# Antibody Fv variants against a Sorangium polyhydroxyalkanoic acid synthase

Target, polyhydroxyalkanoic acid synthase from Sorangium: MNHTVHHDLNDEEAKSAVLRAMAKYCDRYAEYAPSIFWSDERRADLALSFKGFTLSGRLELRPRAVDFAIDMPLPLRMFNRMAIAAIDAEVRRCIDDAHRDRARRRAPSAVAQEAL

Starting Fv, numbered sequentially along each chain: VH: EVQLVESGPALVKPTQTLTLTCSFSGFSLSTSVAIDSWIRQPPGKALEWLALILVYESKNYITYSSSLKTRLTISKDTSKSQVVLTMTNMDPVDTATYYCARLTYSEENPDEIKMLWGRGTLVTVSS VL: QPVLTQPPSASGTPGQRVTISCSGSSSDIDVLNISWYQQVPGTAPKLLIYGDDERQSGVPDRFSGSKSATSASLAISGLQSEDEADYYCAASLFFPDLVTVFGGGTKLTVL

Co-folded model of the target and the binder:
Amino acid sequence: MNHTVHHDLNDEEAKSAVLRAMAKYCDRYAEYAPSIFWSDERRADLALSFKGFTLSGRLELRPRAVDFAIDMPLPLRMFNRMAIAAIDAEVRRCIDDAHRDRARRRAPSAVAQEAL
Amino acid sequence: EVQLVESGPALVKPTQTLTLTCSFSGFSLSTSVAIDSWIRQPPGKALEWLALILVYESKNYITYSSSLKTRLTISKDTSKSQVVLTMTNMDPVDTATYYCARLTYSEENPDEIKMLWGRGTLVTVSS
Amino acid sequence: QPVLTQPPSASGTPGQRVTISCSGSSSDIDVLNISWYQQVPGTAPKLLIYGDDERQSGVPDRFSGSKSATSASLAISGLQSEDEADYYCAASLFFPDLVTVFGGGTKLTVL
Repeated sequence: MNHTVHHDLNDEEAKSAVLRAMAKYCDRYAEYAPSIFWSDERRADLALSFKGFTLSGRLELRPRAVDFAIDMPLPLRMFNRMAIAAIDAEVRRCIDDAHRDRARRRAPSAVAQEAL
Repeated sequence: EVQLVESGPALVKPTQTLTLTCSFSGFSLSTSVAIDSWIRQPPGKALEWLALILVYESKNYITYSSSLKTRLTISKDTSKSQVVLTMTNMDPVDTATYYCARLTYSEENPDEIKMLWGRGTLVTVSS
Repeated sequence: QPVLTQPPSASGTPGQRVTISCSGSSSDIDVLNISWYQQVPGTAPKLLIYGDDERQSGVPDRFSGSKSATSASLAISGLQSEDEADYYCAASLFFPDLVTVFGGGTKLTVL
């Protein structure tokens, strides 16, 4: 099952947002041996191991978009839409966080400079 | 088409063990992956899910109702096209119609689920 | 395992729209798959809605499902006398275990 999340971040900001979402994914599902494997600079394979099932997915970074796909084992396909919705929500949350962080970096504070 | 038929005793005495068998028949018995369940319904009361079994890629996944877990055992014999439920220490409150059900996926549209139910078998627990 | 709560009864007249609610009790409700079943007395249940809002093949489009974070609803528009039945919500959960649970059921009376 395929899904796309659109954003207004540049490529570096978008990759940072996705890496934070993937770290949260690894933390949330730590007991299920989560794995992330980047096949190149834009594409990653994701996997979980749950009670002998392998739950897998793919992610691709494009300009102003993040594509992802979920490959549930055949008997568990009824959960595809819920898995997509959960990932969409987390990725959007991380994109929103990145937008706020971008605004802070563009206007560096006098306090940060004083801490030098 | 696939049909499900529950079989077992209609009358069980208190403390006895109930064994129910769900038999699957039809032209496409082995063509799909499925989640098989047992559900019961006391007369005039709500449906209660009991257990499920999923066999996929030679691995078994089994889950029981948390309130009945210690009394239930589910198994599947694919060579006989059967799913078996065993429930220990039967009590009159366990009097119910027992259903087996199969959740599978449409061959024509793999995103569509199909839910098949047996007709149910009434089990009375009485002295 | 989650607990699903339904009103014990609902009623309407022919042609009306009725809504049957299904409320969850758990903080992890957003990972539930909600299904709805119709049971005419003396028969096995019949699947109406799966995946929160998908109608089973052969179910009239006057039946619809929806879900929010902690509750789900079955709506029946254009109520007909043959809609008089018991209606059950059911939830399927994948983590931490694959389970299915039923709500307490709602007896729908067509007046």

All structures here are modeled, and every effect on binding is a prediction drawn from them rather than a measurement.

## The light CDR3 and the heavy-chain loops

The first variant changes light leucine 93 to valine, phenylalanine 94 to histidine and proline 96 to glycine, and its predicted affinity is far lower. In the starting template, light Phe94 lies against target Phe50, Leu55, Leu76 and Phe79, while light Leu93 and Pro96 only graze the target. No reliable complex emerges for the variant. Polar histidine may suit this hydrophobic patch poorly, and glycine may loosen the loop.

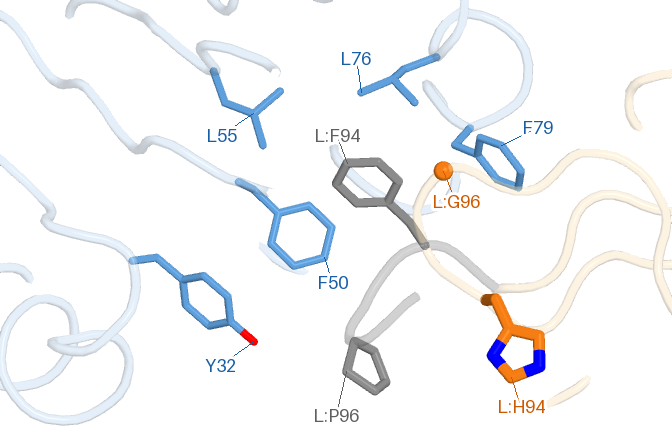
Light phenylalanine 94 to histidine and proline 96 to glycine near target Phe50, Leu76 and Phe79, with old side chains gray, new ones orange and target residues blue. Dashes in these pictures mark polar contacts in a single prediction; only those that persist from model to model count as bonds in the text.

Changing heavy tyrosine 56 to histidine, proline 110 to glutamine and isoleucine 113 to leucine is expected to reduce affinity. The smaller ring at heavy 56 keeps target Phe53 and Pro75 but loses Pro73, and heavy Gln110 gives up a faint contact with target Arg77. Heavy Leu113 and Ile35 settle against target Met78, but heavy Tyr105 leaves target Pro75 and light Phe94 leaves target Leu55. The cost cannot be assigned to one substitution.

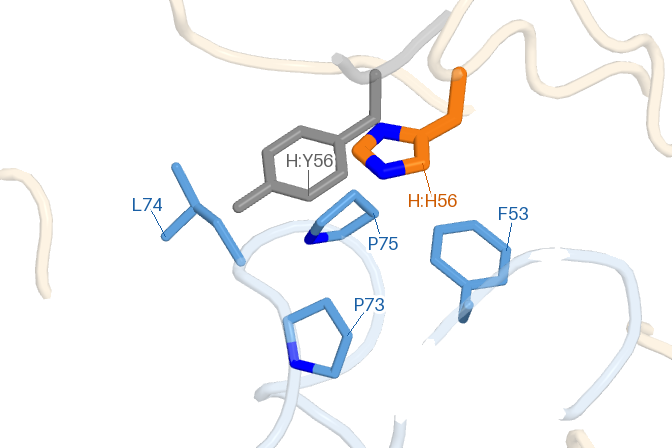
Heavy tyrosine 56 to histidine beside target Phe53, Pro73, Leu74 and Pro75.

A variant with heavy tyrosine 105 to phenylalanine, light leucine 32 to phenylalanine and light leucine 98 to proline is predicted to bind much worse. In the template, heavy Tyr105 hydrogen-bonds to the backbone of target Pro75, Arg77 and Met78, light Leu98 rests on target Phe79, and light Leu32 brushes target Met82. The variant cannot be placed with confidence, so the lost hydroxyl, the added bulk and the proline's backbone constraint all remain possible causes.

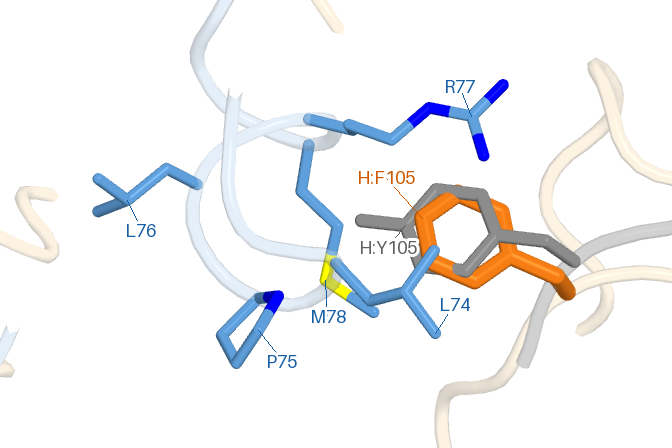
Heavy tyrosine 105 to phenylalanine beside the target stretch from Leu74 to Met78.

Predicted binding is essentially unchanged by heavy tyrosine 105 to valine, light leucine 93 to glutamate and light phenylalanine 94 to leucine. Heavy Val105 trades the tyrosine's hydrogen bonds for contact with target Leu74, and light Asn33 loses its bond to the target Met78 backbone, so these bonds appear dispensable here. Light Glu93 makes no lasting contact. Light Leu94 loses target Leu55 but still covers Phe50, Leu76 and Phe79, suggesting that an aliphatic side chain can serve this patch. The template stays as it is.

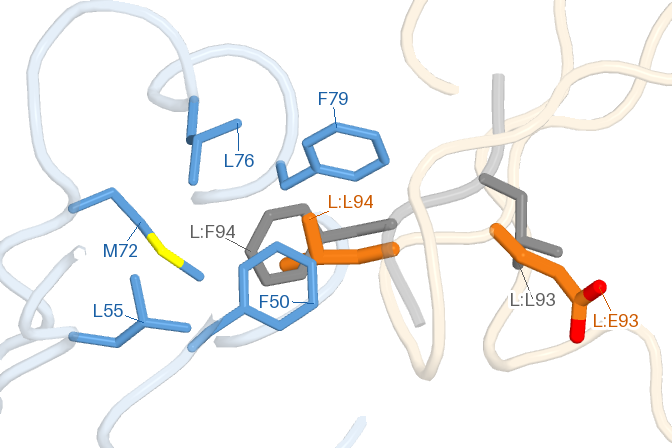
Light phenylalanine 94 to leucine and leucine 93 to glutamate near target Phe50, Leu55, Leu76 and Phe79.

With heavy lysine 59 to leucine and light aspartate 97 to isoleucine, predicted affinity is far lower. The template's heavy Lys59 hydrogen-bonds to the target Gly52 backbone, and light Asp97 forms a salt bridge with target Lys51. Hydrophobic side chains can do neither, which may be why the model finds no convincing binding mode.

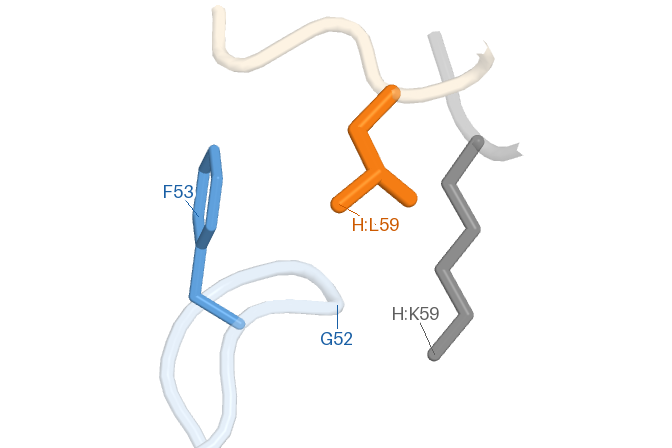
Heavy lysine 59 to leucine next to target Gly52 and Phe53.

Heavy tyrosine 56 to glutamate, lysine 59 to phenylalanine and proline 110 to tyrosine together are predicted to bind worse. Heavy Glu56 retains only target Pro75, heavy Phe59 exchanges the Gly52 hydrogen bond for contact with target Phe53, and heavy Tyr110 reaches target Leu74. Some packing appears elsewhere, but heavy Leu54 leaves target Phe53 and heavy Tyr105 again leaves target Pro75. A charge beside this nonpolar surface may contribute to the loss.

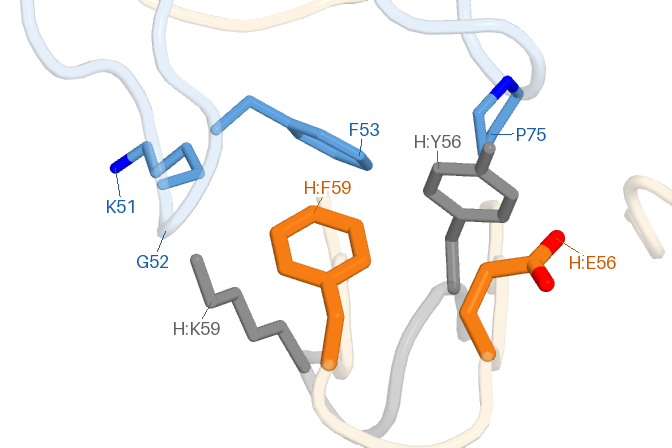
Heavy tyrosine 56 to glutamate and lysine 59 to phenylalanine near target Gly52, Phe53 and Pro75, with the old binder laid onto the new pose.

Pairing heavy tyrosine 105 to glutamine with light phenylalanine 95 to glutamine is expected to reduce affinity sharply. Light Phe95 normally sits among target Tyr29, Tyr32 and Phe50, and the variant yields no trustworthy complex. Since heavy 105 has already accepted valine, replacing the light-chain ring with a polar amide in this aromatic cluster is the likelier cause, though it is not isolated.

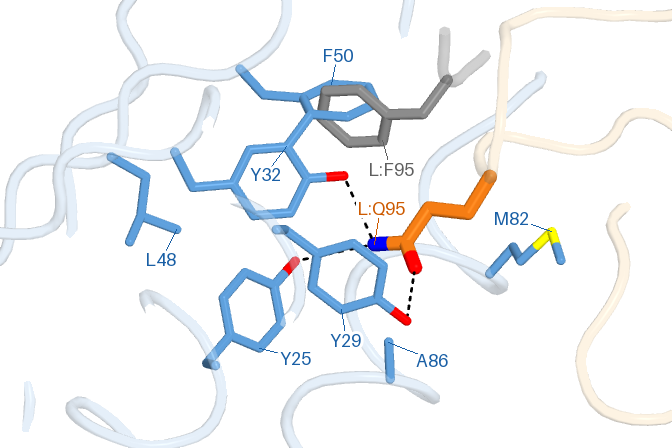
Light phenylalanine 95 to glutamine among target Tyr29, Tyr32, Leu48 and Phe50.

Heavy aspartate 111 to glutamine, light serine 92 to tryptophan and light phenylalanine 94 to leucine are together expected to enhance affinity. Light Ser92 meets only target Phe79, whereas the broad indole also covers Met78, plausibly burying more hydrophobic surface. Light Leu94 again holds target Phe50, Leu76 and Phe79, and heavy Gln111 lightly touches target Arg77, where the aspartate had no stable contact. All three substitutions enter the template.

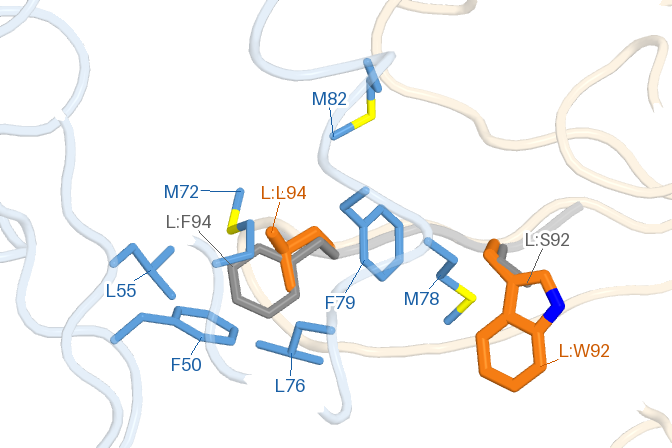
Light phenylalanine 94 to leucine and serine 92 to tryptophan near target Phe50, Leu76, Met78 and Phe79.

Predicted binding is reduced by light aspartate 28 to glutamine, leucine 93 to threonine and leucine 94 to proline. Light 28 stays clear of the target and light 93 still only skims target Phe79. Light Pro94, however, keeps Phe79 while losing target Phe50 and Leu76, probably because its ring lacks leucine's reach. Light Phe95 also loses target Tyr29, heavy Tyr56 loses target Leu74, and heavy Lys59 no longer bonds to target Gly52.

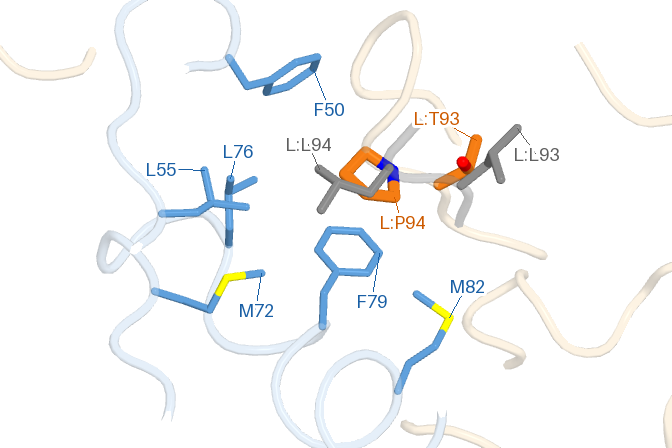
Light leucine 94 to proline and leucine 93 to threonine near target Phe50, Leu76 and Phe79.

## The light CDR1 and the target's Lys51 loop

Predicted affinity is higher with light aspartate 28 to asparagine and valine 31 to aspartate. Light 28 has no persistent contact in either form. Light Val31 only grazes target Met82, while the aspartate forms a salt bridge with target Arg28. That pairing may help, although light Phe95 loses a contact with target Leu48. Both substitutions are carried forward.

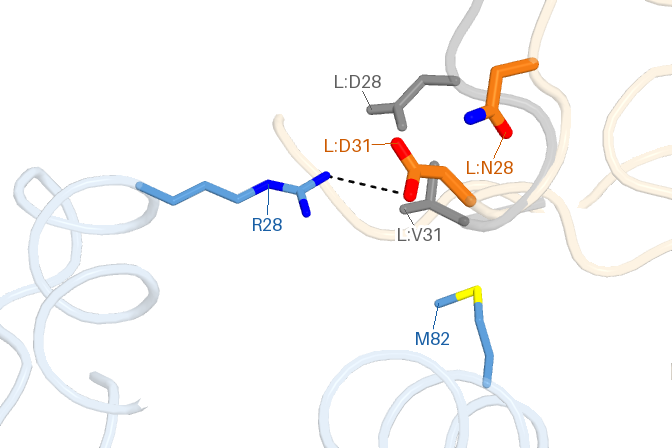
Light valine 31 to aspartate and aspartate 28 to asparagine, shown with target Arg28 and Met82.

Heavy tyrosine 61 to leucine with light aspartate 31 to alanine leaves predicted binding about the same. Heavy Leu61 keeps target Lys51 and Phe53 but loses Phe50, and heavy Lys59 gains contact with Phe53. Light Ala31 gives up the Arg28 salt bridge and merely brushes target Met82. Either that bridge matters little or the heavy-chain change offsets its loss. Neither substitution is kept.

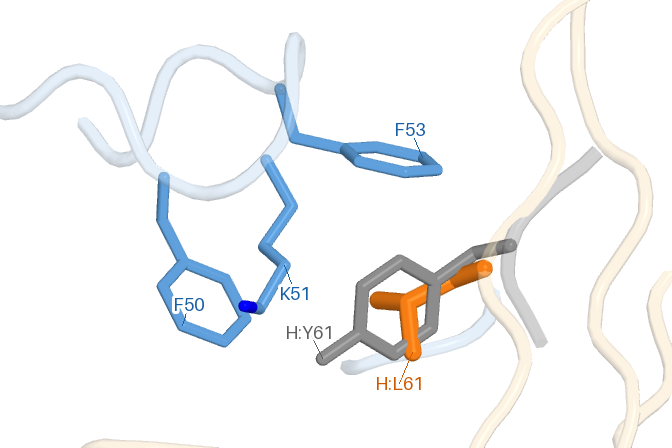
Heavy tyrosine 61 to leucine beside target Phe50, Lys51 and Phe53.

The variant combining heavy isoleucine 35 to tyrosine, heavy tyrosine 61 to arginine and light asparagine 33 to valine is predicted to bind better. Where heavy Ile35 hardly reaches target Pro75 and Met78, the longer tyrosine presses against both and hydrogen-bonds to the Pro75 backbone. Heavy Arg61 loses target Phe50, keeps Phe53 and bonds to the Lys51 backbone. Light Val33 swaps a hydrogen bond to target Met78 for nonpolar contact with Phe79 and Met82. Light Leu98 gains target Leu76, while heavy Leu54 loses target Phe53 and heavy Tyr56 loses target Leu74. Each new side chain plausibly helps, and all three join the template.

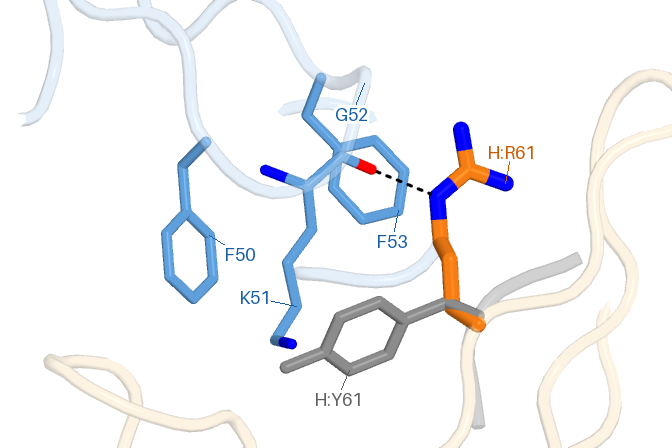
Heavy tyrosine 61 to arginine alongside target Phe50, Lys51, Gly52 and Phe53.

## The aromatic cluster and the Leu74 to Met82 stretch

Heavy tyrosine 105 to phenylalanine with light phenylalanine 95 to proline is expected to reduce affinity greatly. Heavy Phe105 loses its hydrogen bonds but still lies along target Pro75, Arg77 and Met78, adding Leu74. Light Pro95 abandons target Tyr29, Tyr32 and Phe50 for contact and a backbone hydrogen bond with Lys51. Light Leu94 shifts from target Leu76 to Met82, heavy Leu103 loses target Met78, and light Gly51 loses its bond to target Arg81. Vacating the aromatic cluster seems the larger problem.

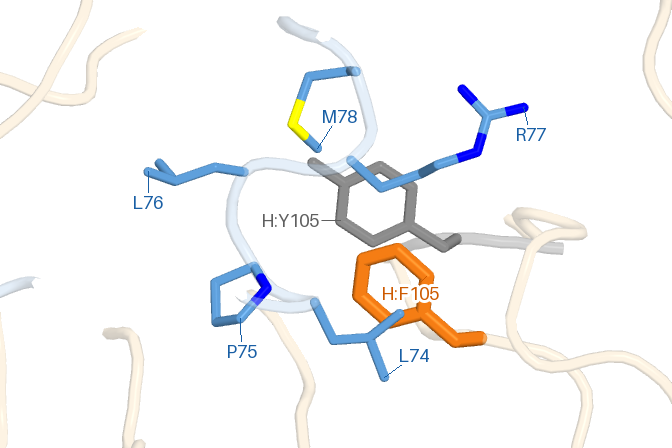
Heavy tyrosine 105 to phenylalanine with target Leu74, Pro75, Arg77 and Met78.

Predicted affinity holds steady with heavy serine 32 to threonine and tyrosine 56 to glycine. The serine's faint contact with target Leu74 disappears, as do the tyrosine's contacts with target Phe53 and Pro75. Heavy Leu54 and Glu57 take up Phe53 and Pro75 respectively, apparently compensating. The earlier losses involving heavy 56 therefore need not reflect a requirement for tyrosine. The template is retained.

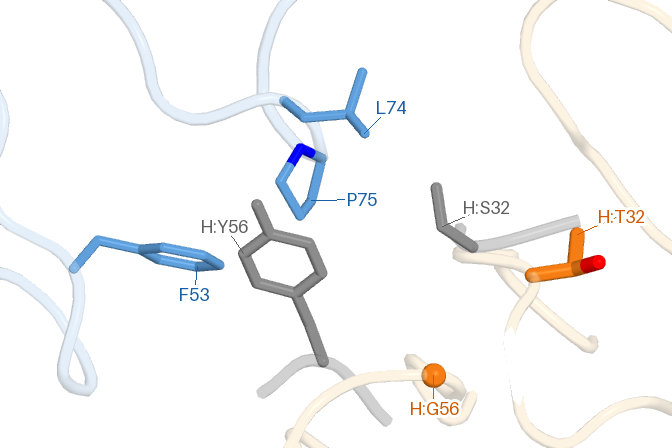
Heavy serine 32 to threonine and tyrosine 56 to glycine near target Phe53, Leu74 and Pro75.

Predicted binding is greatly reduced by heavy tyrosine 35 to isoleucine, light valine 33 to isoleucine and light tryptophan 92 to valine. Heavy Ile35 loses the hydrogen bond to target Pro75 and nearly all contact with Pro75 and Met78. Light Val92 keeps target Phe79 but not Met78, light Ile33 moves from target Met82 to Met78, and light Leu98 loses target Leu76. New contacts from heavy Leu54, Tyr56 and Arg61 do not appear to make up for removing the large rings around target Met78.

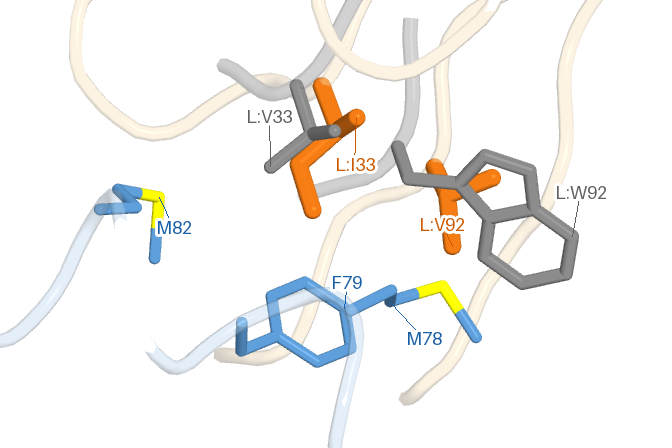
Light valine 33 to isoleucine and tryptophan 92 to valine near target Met78, Phe79 and Met82.

With light leucine 94 to alanine and phenylalanine 95 to tyrosine, the Fv is predicted to bind much worse. Light Ala94 still meets target Phe50 and Phe79 but falls short of Leu76. Light Tyr95 keeps target Tyr32 and Phe50 but loses Tyr29. The alanine probably underfills its patch, and the added hydroxyl may fit the cluster poorly.

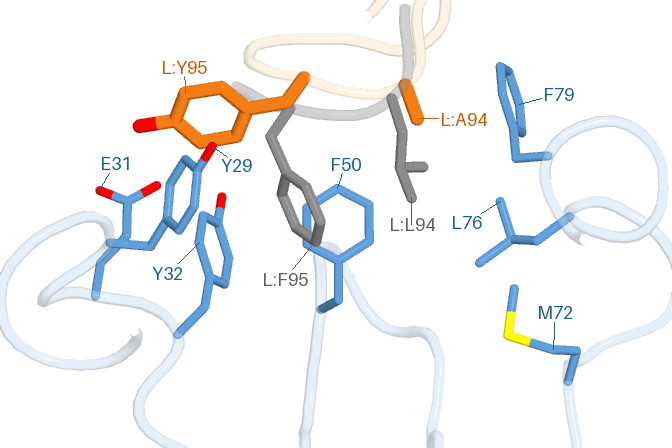
Light leucine 94 to alanine and phenylalanine 95 to tyrosine among target Tyr29, Tyr32, Phe50, Leu76 and Phe79.

## The interface as a whole

The best design carries heavy Tyr35, Arg61 and Gln111 with light Asn28, Asp31, Val33, Trp92 and Leu94. Its interface is confidently modeled, and its predicted affinity is far higher than that of the starting Fv.

Final Fv: VH: EVQLVESGPALVKPTQTLTLTCSFSGFSLSTSVAYDSWIRQPPGKALEWLALILVYESKNRITYSSSLKTRLTISKDTSKSQVVLTMTNMDPVDTATYYCARLTYSEENPQEIKMLWGRGTLVTVSS VL: QPVLTQPPSASGTPGQRVTISCSGSSSNIDDLVISWYQQVPGTAPKLLIYGDDERQSGVPDRFSGSKSATSASLAISGLQSEDEADYYCAAWLLFPDLVTVFGGGTKLTVL

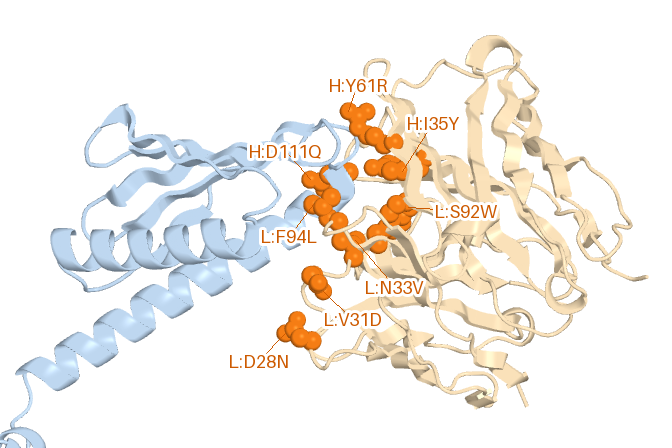
The whole final complex, with the target pale blue, the binder pale orange and side chains that differ from the start as orange spheres.

The predictions favor thorough hydrophobic coverage of target Pro75, Leu76, Met78 and Phe79, although no substitution was tested alone. That means large aromatics at heavy 35 and light 92, supported by light Val33 and Leu98 and heavy Val33 and Leu103. Light 94 suits leucine or phenylalanine, long enough to span target Phe50, Leu76 and Phe79. Light 95 is best left as phenylalanine against target Tyr29, Tyr32 and Phe50.

Polar partners complete the modeled interface. Light Asp53 and Glu54 pair with target Arg81, while heavy Tyr35, Arg61 and Tyr105 hydrogen-bond to the target backbone. The bridge from light Asp31 to target Arg28 is less certain and is not among the final model's main contacts. Heavy 56 and 105 have some latitude, accepting glycine and valine respectively in particular combinations.

The predictions argue against polar or short side chains at light 94, proline at light 94 or 95, shrinking heavy 35 and light 92 together, and making heavy 59 and light 97 both hydrophobic.